# Side-chain recognition between a minibinder and a CYTH domain

The target, a CYTH domain-containing protein from Eubacteriales: MEIERKFLVKSCPSDIEKYSFISMEQTYISTSPTIRLRRENEKFVLTVKGSGLLSREEFELEITKEQYDNLILKRETPFVVKKRYKIPLYDNLVAELDVYDGELKGLKTVEVEFNTESEANGFVSPSWFGEDVTMDRRYKNTSLSIYGIPK

The starting minibinder, 67 residues long: GSDEELEELKRQKAFVDAKIQEVLERHKNKDSDAEELMRDLAKVLNEYFERKAKLIKARKRRRRRRR

Here is the predicted structure of the unmutated complex.
């Protein structure tokens, strides 16, 4: 089960380049249901998410580069390209700051994953987080891949 | 106890990983369309998600009874 909140970024930390990042590219074989192929540096991952309930089942499987290269031929979306930085927050929470590139260049989002809905609802965002877009479907990665940065 | 349900979840994940790998191999050298791949994946994963939900539910009930 995945419980997360998503925000736009008001101001990127000036020292972001001191943090390590994962280079990501991802595409979708299907957006409903979500079937995602993602490269994370040298790791390749197939992700399938369950029905569209708030708490969604998730299946992840590491696949080979050969499998990835074959599967992306069945993609139905453009690639989303981004760098993901993991920035520690309070209470062992981690901010996943995504800096997009390619056709989404200029977009930055930050996500935080929680163990419970109570923790998610009680989360106090740092000052550098901007608008909460958790419930804004336009900022889901499937929508971003098809429609680009919302206006 | 709860460790038994957790170990069963791990065994089910390993089994499903293997089944999904078989699906991917069948689609490796074909010009099969994405719909065939989606249907094959969904068949395996719907069963997995259903079993996983039952195990999590059973674990919650057992933990509540241990008082």
């Amino acid at each position: 089960m995945e419980i997360e909140r998503k925000f736009l970024v008001k101001s990127c930390p000036s020292d972001i380049e001191k943090y390590s990042f994962i280079s990501m590219e991802q595409t979708y074989i299907s957006t409903s249901p979500t079937i995602r192929l993602r490269r994370e540096n040298e790791k390749f991952v197939l992700t399938v998410k369950g029905s569209g309930l708030l708490s969604r089942e998730e299946f992840e499987l590491e696949i080979t580069k050969e499998q990835y290269d074959n599967l992306i031929l069945k993609r139905e979306t453009p690639f989303v390209v981004k760098k993901r930085y993991k920035i520690p927050l309070y209470d062992n929470l981690v901010a996943e700051l995504d800096v997009y590139d390619g056709e989404l260049k200029g977009l930055k989002t930050v996500e935080v994953e929680f163990n419970t809905e109570s923790e998610a609802n009680g989360f106090v965002s740092p000052s550098w987080f901007g608008e909460d877009v958790t419930m804004d479907r336009r900022y889901k990665n499937t929508s971003l891949s098809i429609y680009g940065i919302p206006k | 106890g709860s460790d038994e349900e957790l170990e069963e979840l791990k065994r089910q994940k390993a089994f499903v990983d293997a089944k999904i790998q078989e699906v991917l191999e069948r689609h490796k050298n074909k010009d099969s369309d994405a719909e065939e791949l989606m249907r094959d994946l969904a068949k395996v994963l719907n069963e997995y998600f259903e079993r996983k939900a039952k195990l999590i539910k059973a674990r919650k009930r057992r933990r509540r009874r241990r008082r």

The site combines target strands, bearing I29, I35, L46, V48, F59 and L61, with a helix bearing Q67, N70, L71 and K74. Acidic E57 and E76 lie nearby. The binder meets this surface with two helices joined by a loop. All structures and binding outcomes here are computed predictions, not measurements.

## 1. V16K

Were the binder to take on V16K, the predicted result would be a large loss of binding. The valine in helix 1 rests against target F59, whereas the lysine variant cannot be placed reliably on the target. A charged side chain probably suits this nonpolar contact poorly.

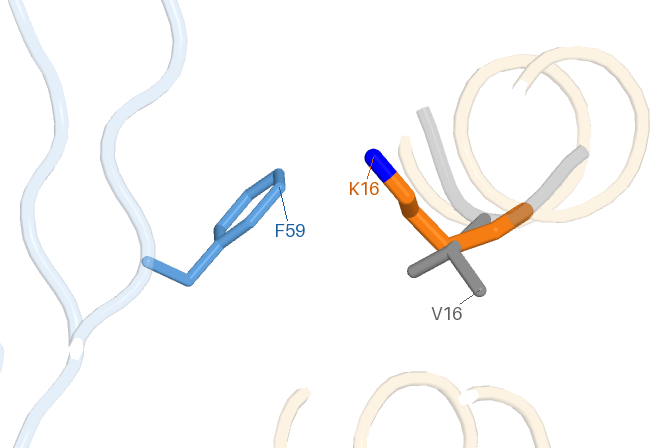
V16K beside target F59, with the old side chain gray, the new one orange and target residues blue. Dashes in these pictures mark polar contacts in a single prediction; the discussion ignores those that don't recur across predictions.

## 2. K13L and L24V

K13L and L24V together yield a much looser predicted binder. In helix 1, K13 lies against target F59 and hydrogen-bonds to the E60 backbone, while L24 meets target L71. Leucine's side chain cannot form that bond, and valine has less reach. The new pose is uncertain, and either mutation could be responsible.

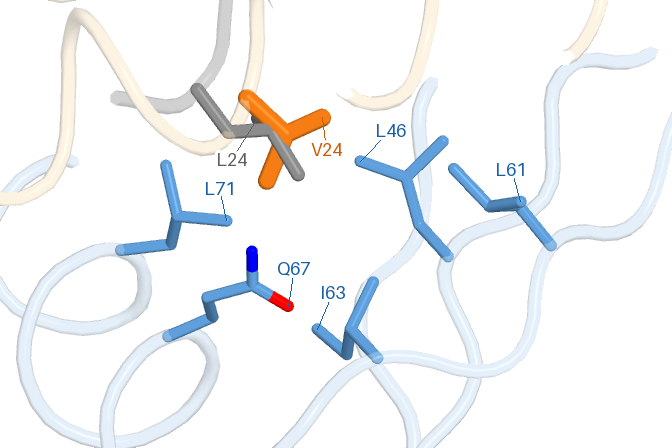
L24V among target L46, L61, I63, Q67 and L71.

## 3. K10A

After K10A, the binder is expected to hold the target more tightly, and the mutation is kept. Neither residue at this helix 1 position makes lasting contact with the target, and binder K28 loses its salt bridge to target E66. The contacts do not explain the gain, although alanine generally favors helices.

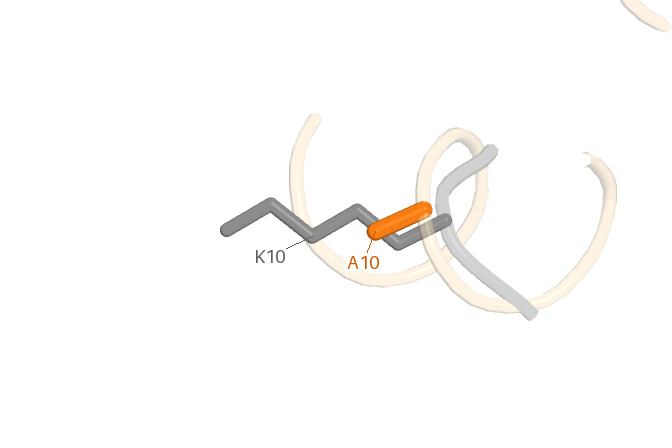
K10A, with no target residue near enough to draw.

## 4. F15L and M38R

The F15L, M38R variant is predicted to bind better than the best design so far, and both mutations carry forward. Position 15 in helix 1 stays clear of the target. In helix 2, methionine lies against target S30 and I35; arginine instead meets I29 and S30, hydrogen-bonds to the I29 backbone and forms a salt bridge with E76. Binder S32 and A34 also engage target K74, while L24 loses target L46. Arginine's polar bonds are a plausible cause, though F15L may contribute.

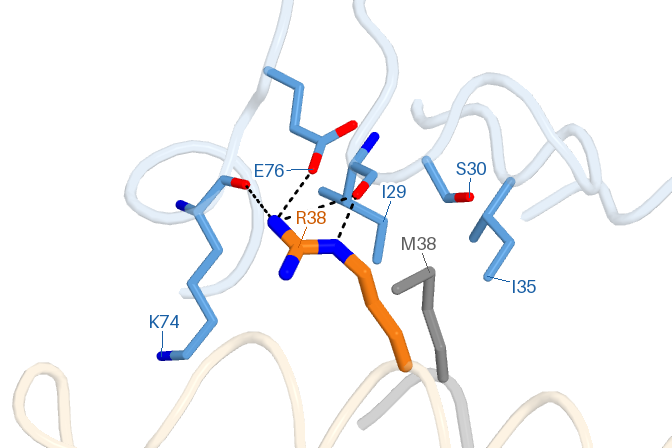
M38R among target I29, S30, I35, K74 and E76.

## 5. L24V, S32N and K52L

The combination of L24V, S32N and K52L is computed to be strongly destabilizing for binding. It alters the contact with target L71, the loop's hydrogen bond to target K74, and helix 2's salt bridge to target E57. No dependable pose emerges. L24V, shared with design 2, is a suspect, but has not been isolated.

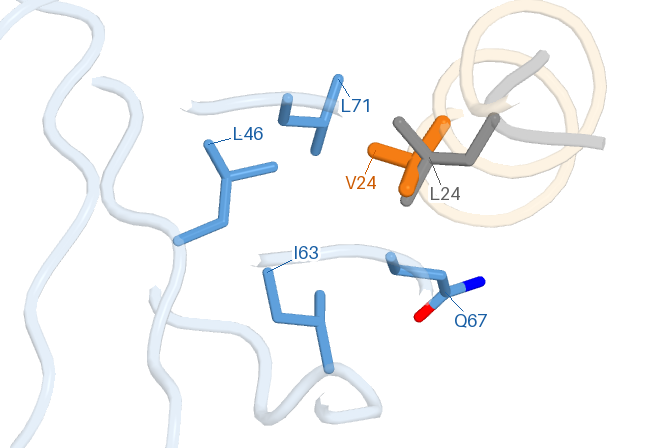
L24V beside target L46, I63, Q67 and L71.

## 6. I20F, K30E and K52A

Introducing I20F, K30E and K52A brings a steep predicted loss of binding. In helix 1, phenylalanine keeps isoleucine's contacts with target F59 and L61 and adds V48, but binder F49 loses F59. In the loop, glutamate settles against target L73, which lysine only grazes. Alanine gives up the salt bridge to target E57. Crowding around F59 or the missing charge pair could account for the decline.

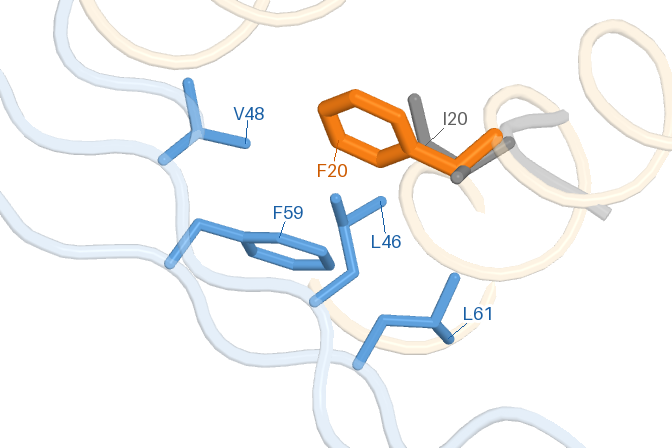
I20F among target L46, V48, F59 and L61.

## 7. Q21K and R38L

Q21K and R38L, applied together, give a far looser modelled binder. Q21 in helix 1 touches target L61 and hydrogen-bonds to Q67, while R38 bonds to target I29 and E76. Leucine cannot replace arginine's polar interactions, and lysine may be a poor substitute for glutamine. With the resulting pose in doubt, these remain inferences.

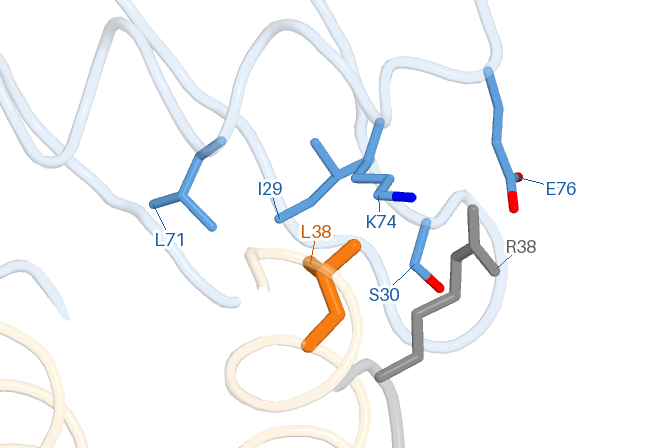
R38L near target I29, S30, L71, K74 and E76.

## 8. A34L, L37Y and K52R

With A34L, L37Y and K52R, the predicted hold on the target is much weaker. All three helix 2 positions keep their partners: 34 and 37 meet target K74, and 52 pairs with E57. Tyrosine also reaches target L71, but the backbone of binder H27 loses its hydrogen bond to target N70. Two enlarged side chains may crowd the target helix.

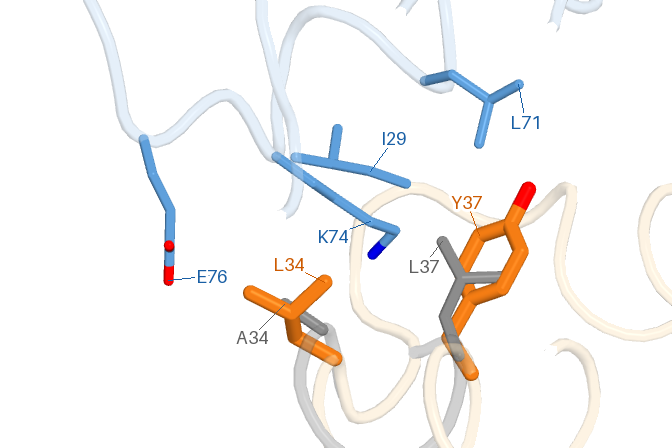
L37Y and A34L near target I29, L71, K74 and E76.

## 9. K13E, D17E and K30Y

The variant carrying K13E, D17E and K30Y is expected to be a worse binder. Glutamate at 13 loses the hydrogen bond to the target E60 backbone and only brushes F59. Glutamate at 17, further along helix 1, adds target F59 to its L61 contact, while binder I20 loses F59. Position 30 remains marginal. The lost bond and altered packing are both possible causes.

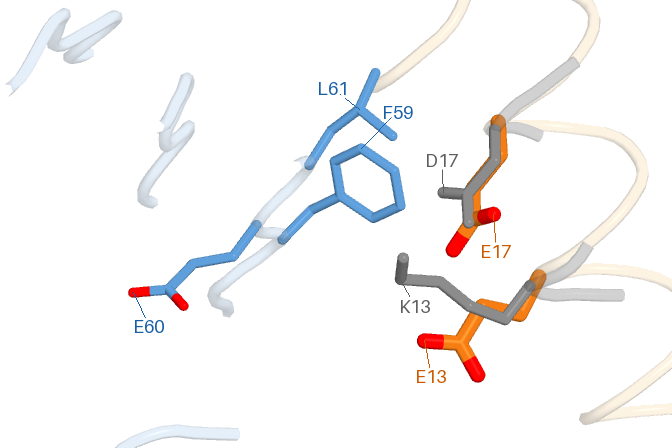
D17E and K13E beside target F59, E60 and L61.

## 10. L24F

L24F is predicted to destabilize binding. Where leucine meets target L71, the ring also reaches L46, I63 and Q67, yet binder Q21 loses target L61. Binder F49 gains target V48. Broader contact does not ensure a better fit, and the ring's bulk may disturb the seating of helix 1.

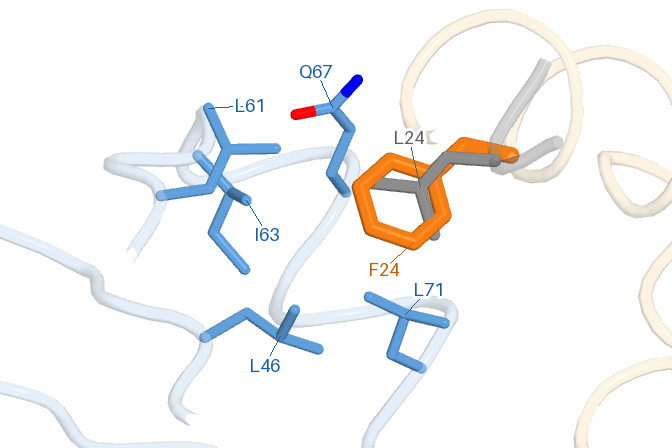
L24F among target L46, L61, I63, Q67 and L71.

## 11. H27Y

H27Y leaves predicted binding essentially unchanged and is not retained here. At this position, late in helix 1, a backbone hydrogen bond to target N70 gives way to a glancing contact with K74. That bond appears dispensable.

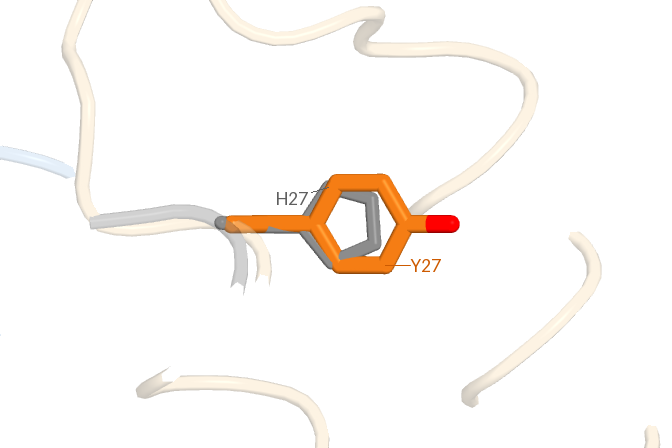
H27Y, with no target residue within drawing range.

## 12. K13R, H27Y and L45A

K13R, H27Y and L45A yield a tighter predicted binder, and all three are kept. Arginine preserves lysine's contact with target F59 and its bond to the E60 backbone, while tyrosine again skims K74. In helix 2, alanine keeps target V48 but releases F59. Binder L24 regains target L46, and the backbone of binder N29 bonds to target K74. A smaller residue at 45 may let the helices settle closer. H27Y alone is neutral, which points to the other mutations or to their combination.

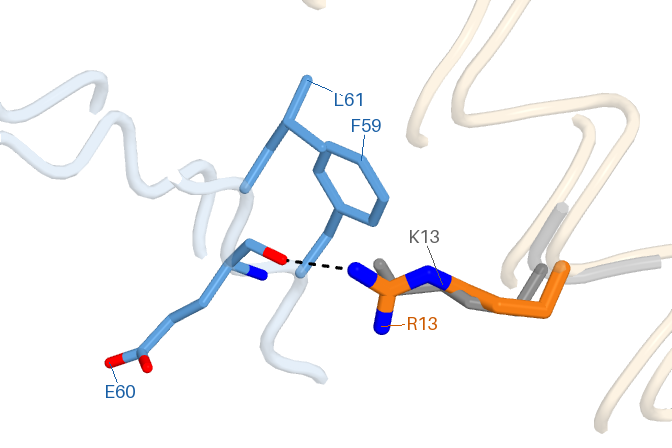
K13R beside target F59, E60 and L61.

## 13. S32Q, A42H and F49M

After S32Q, A42H and F49M, the modelled binder holds more loosely than the best design so far. Glutamine loses serine's hydrogen bond to target K74. In helix 2, histidine leans on target P33, and methionine keeps phenylalanine's contacts with target E57, E58 and F59 while adding G50. Binder A45 and E50 gain contacts, but Q21 and L24 lose some, and K52 loses its salt bridge. These losses may outweigh the gains.

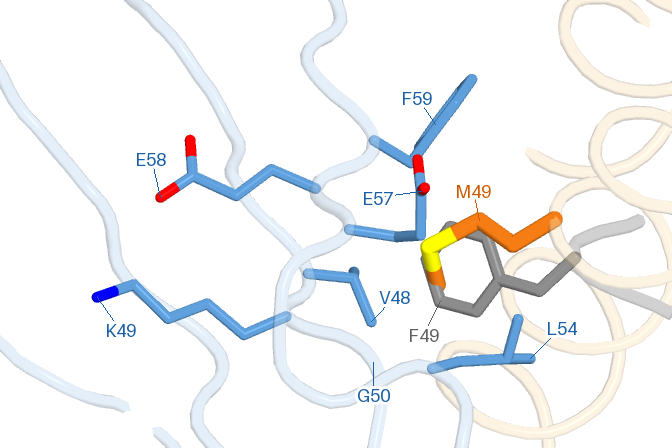
F49M near target V48, G50, E57, E58 and F59.

## 14. E35R

The E35R variant is predicted to bind about as well as the best design so far, which stands. Glutamate in helix 2 sits near the similarly charged target E76. Arginine removes that pairing but finds no lasting partner, suggesting that the repulsion costs little.

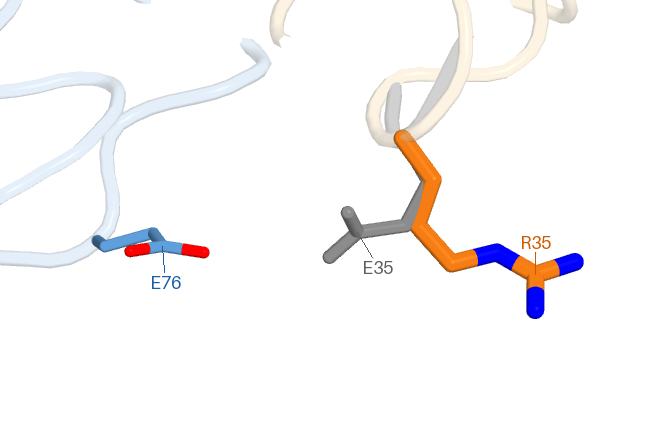
E35R near target E76.

## 15. R13Y

R13Y is computed to weaken binding. Tyrosine keeps both the target F59 contact and the hydrogen bond to the E60 backbone, but binder Q21 loses target L61. The contacts only partly explain the result; a flexible, positive side chain may suit this acidic strand better.

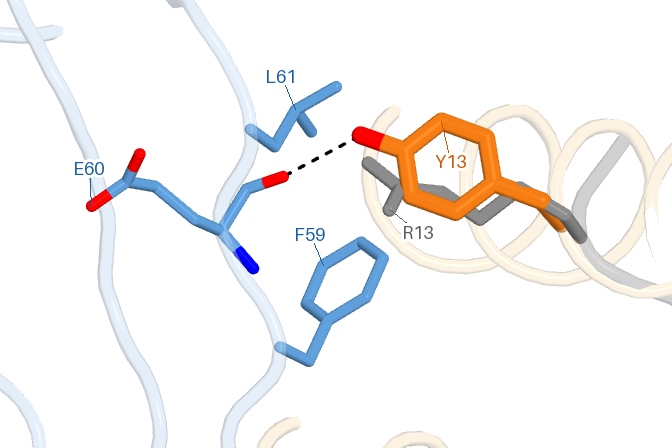
R13Y beside target F59, E60 and L61.

## 16. S32N, A45K and F49H

Were the binder to acquire S32N, A45K and F49H, a large loss of binding would be expected. Asparagine drops the bond to target K74, lysine extends beyond target V48 to K49 and F59, and histidine retains only target E57. The binder moves, and its Q21, L24 and N29 all lose contacts. Placing a charge and a polar ring against this largely nonpolar patch is probably costly.

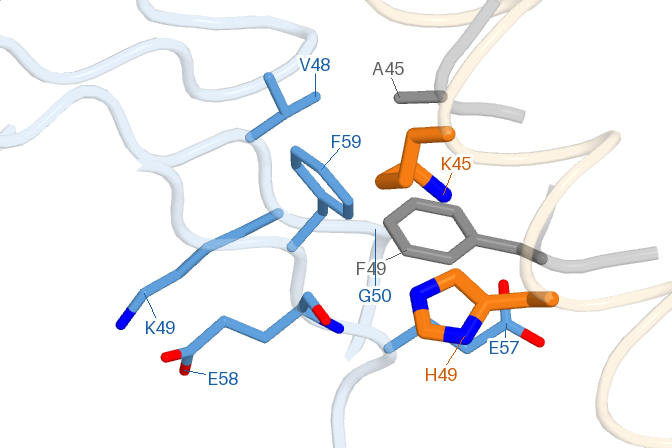
F49H and A45K near target V48, K49, E57, E58 and F59.

## 17. L24R, A34G and R38Y

L24R, A34G and R38Y produce a much looser predicted binder that sits differently on the target. Arginine at 24 leaves target L46 and L71 for L61 and the E60 backbone. Glycine loses target K74, and tyrosine trades R38's polar bonds for packing against target I29, I35, L71 and K74. New salt bridges form, but binder R13 loses its backbone partner, and D17 and I20 leave target L61. A charge at 24 may be hard to accommodate, though any of the mutations could contribute.

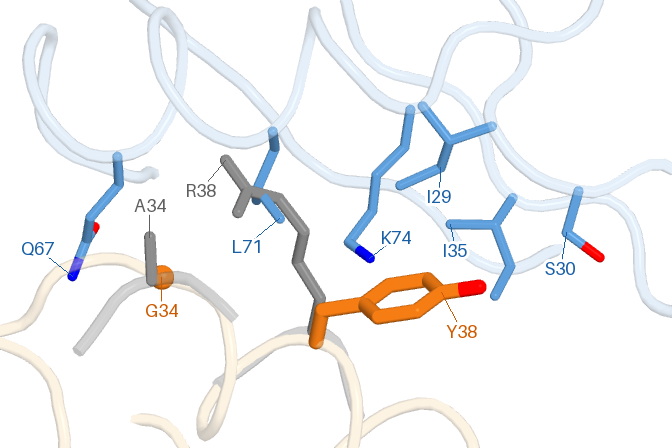
R38Y and A34G near target I29, I35, L71 and K74, with the old binder laid onto the new pose.

## 18. I20V and A53S

With I20V and A53S, the predicted hold is about as tight as before, and neither is kept. Valine maintains the contacts with target F59 and L61, while serine in helix 2 just grazes target E57. Position 20 seems to tolerate a slightly smaller branched side chain.

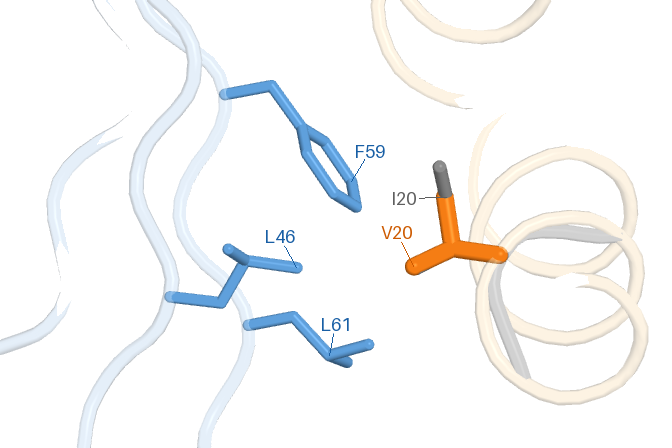
I20V beside target L46, F59 and L61.

## What this target wants

Design 12 is the best overall, carrying K10A, K13R, F15L, H27Y, M38R and L45A. Its modelled interface is confident, and it is predicted to bind far better than the start.

Final sequence: GSDEELEELARQRALVDAKIQEVLERYKNKDSDAEELRRDLAKVANEYFERKAKLIKARKRRRRRRR

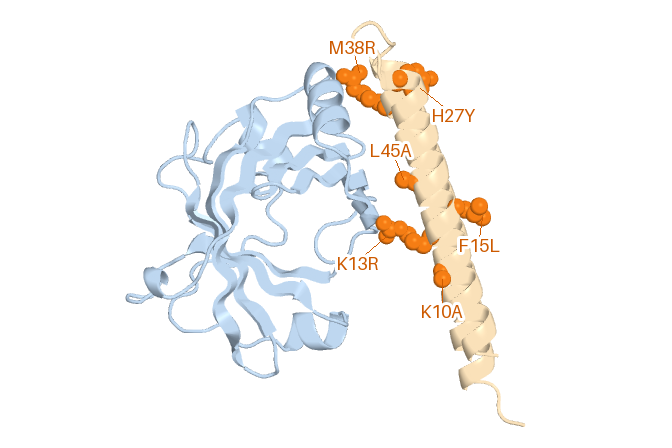
The final complex, with the target pale blue, the binder pale orange and side chains that differ from the start as orange spheres.

The predictions favor a nonpolar face against target V48, F59 and L61, built from binder V16, I20 or V20, a small A45, and aromatic Y48 and F49. Binder L41 covers target I35, and leucine at 24 fits against target L46 and L71.

Polar interactions surround that face. The favored design has arginine at 13 for the target E60 backbone, glutamine at 21 for Q67, serine at 32 for K74, arginine at 38 for I29 and E76, and lysine at 52 for E57. Several of these preferences rest on combined mutations and remain tentative.

The predictions argue against lysine at 16, phenylalanine at 24 and tyrosine at 13. Less directly, they discourage charge at 24 or 45, extra bulk at 20, 34 or 37, and loss of arginine at 38. They favor side chains that fit without displacing their neighbors over those that simply touch more of the target.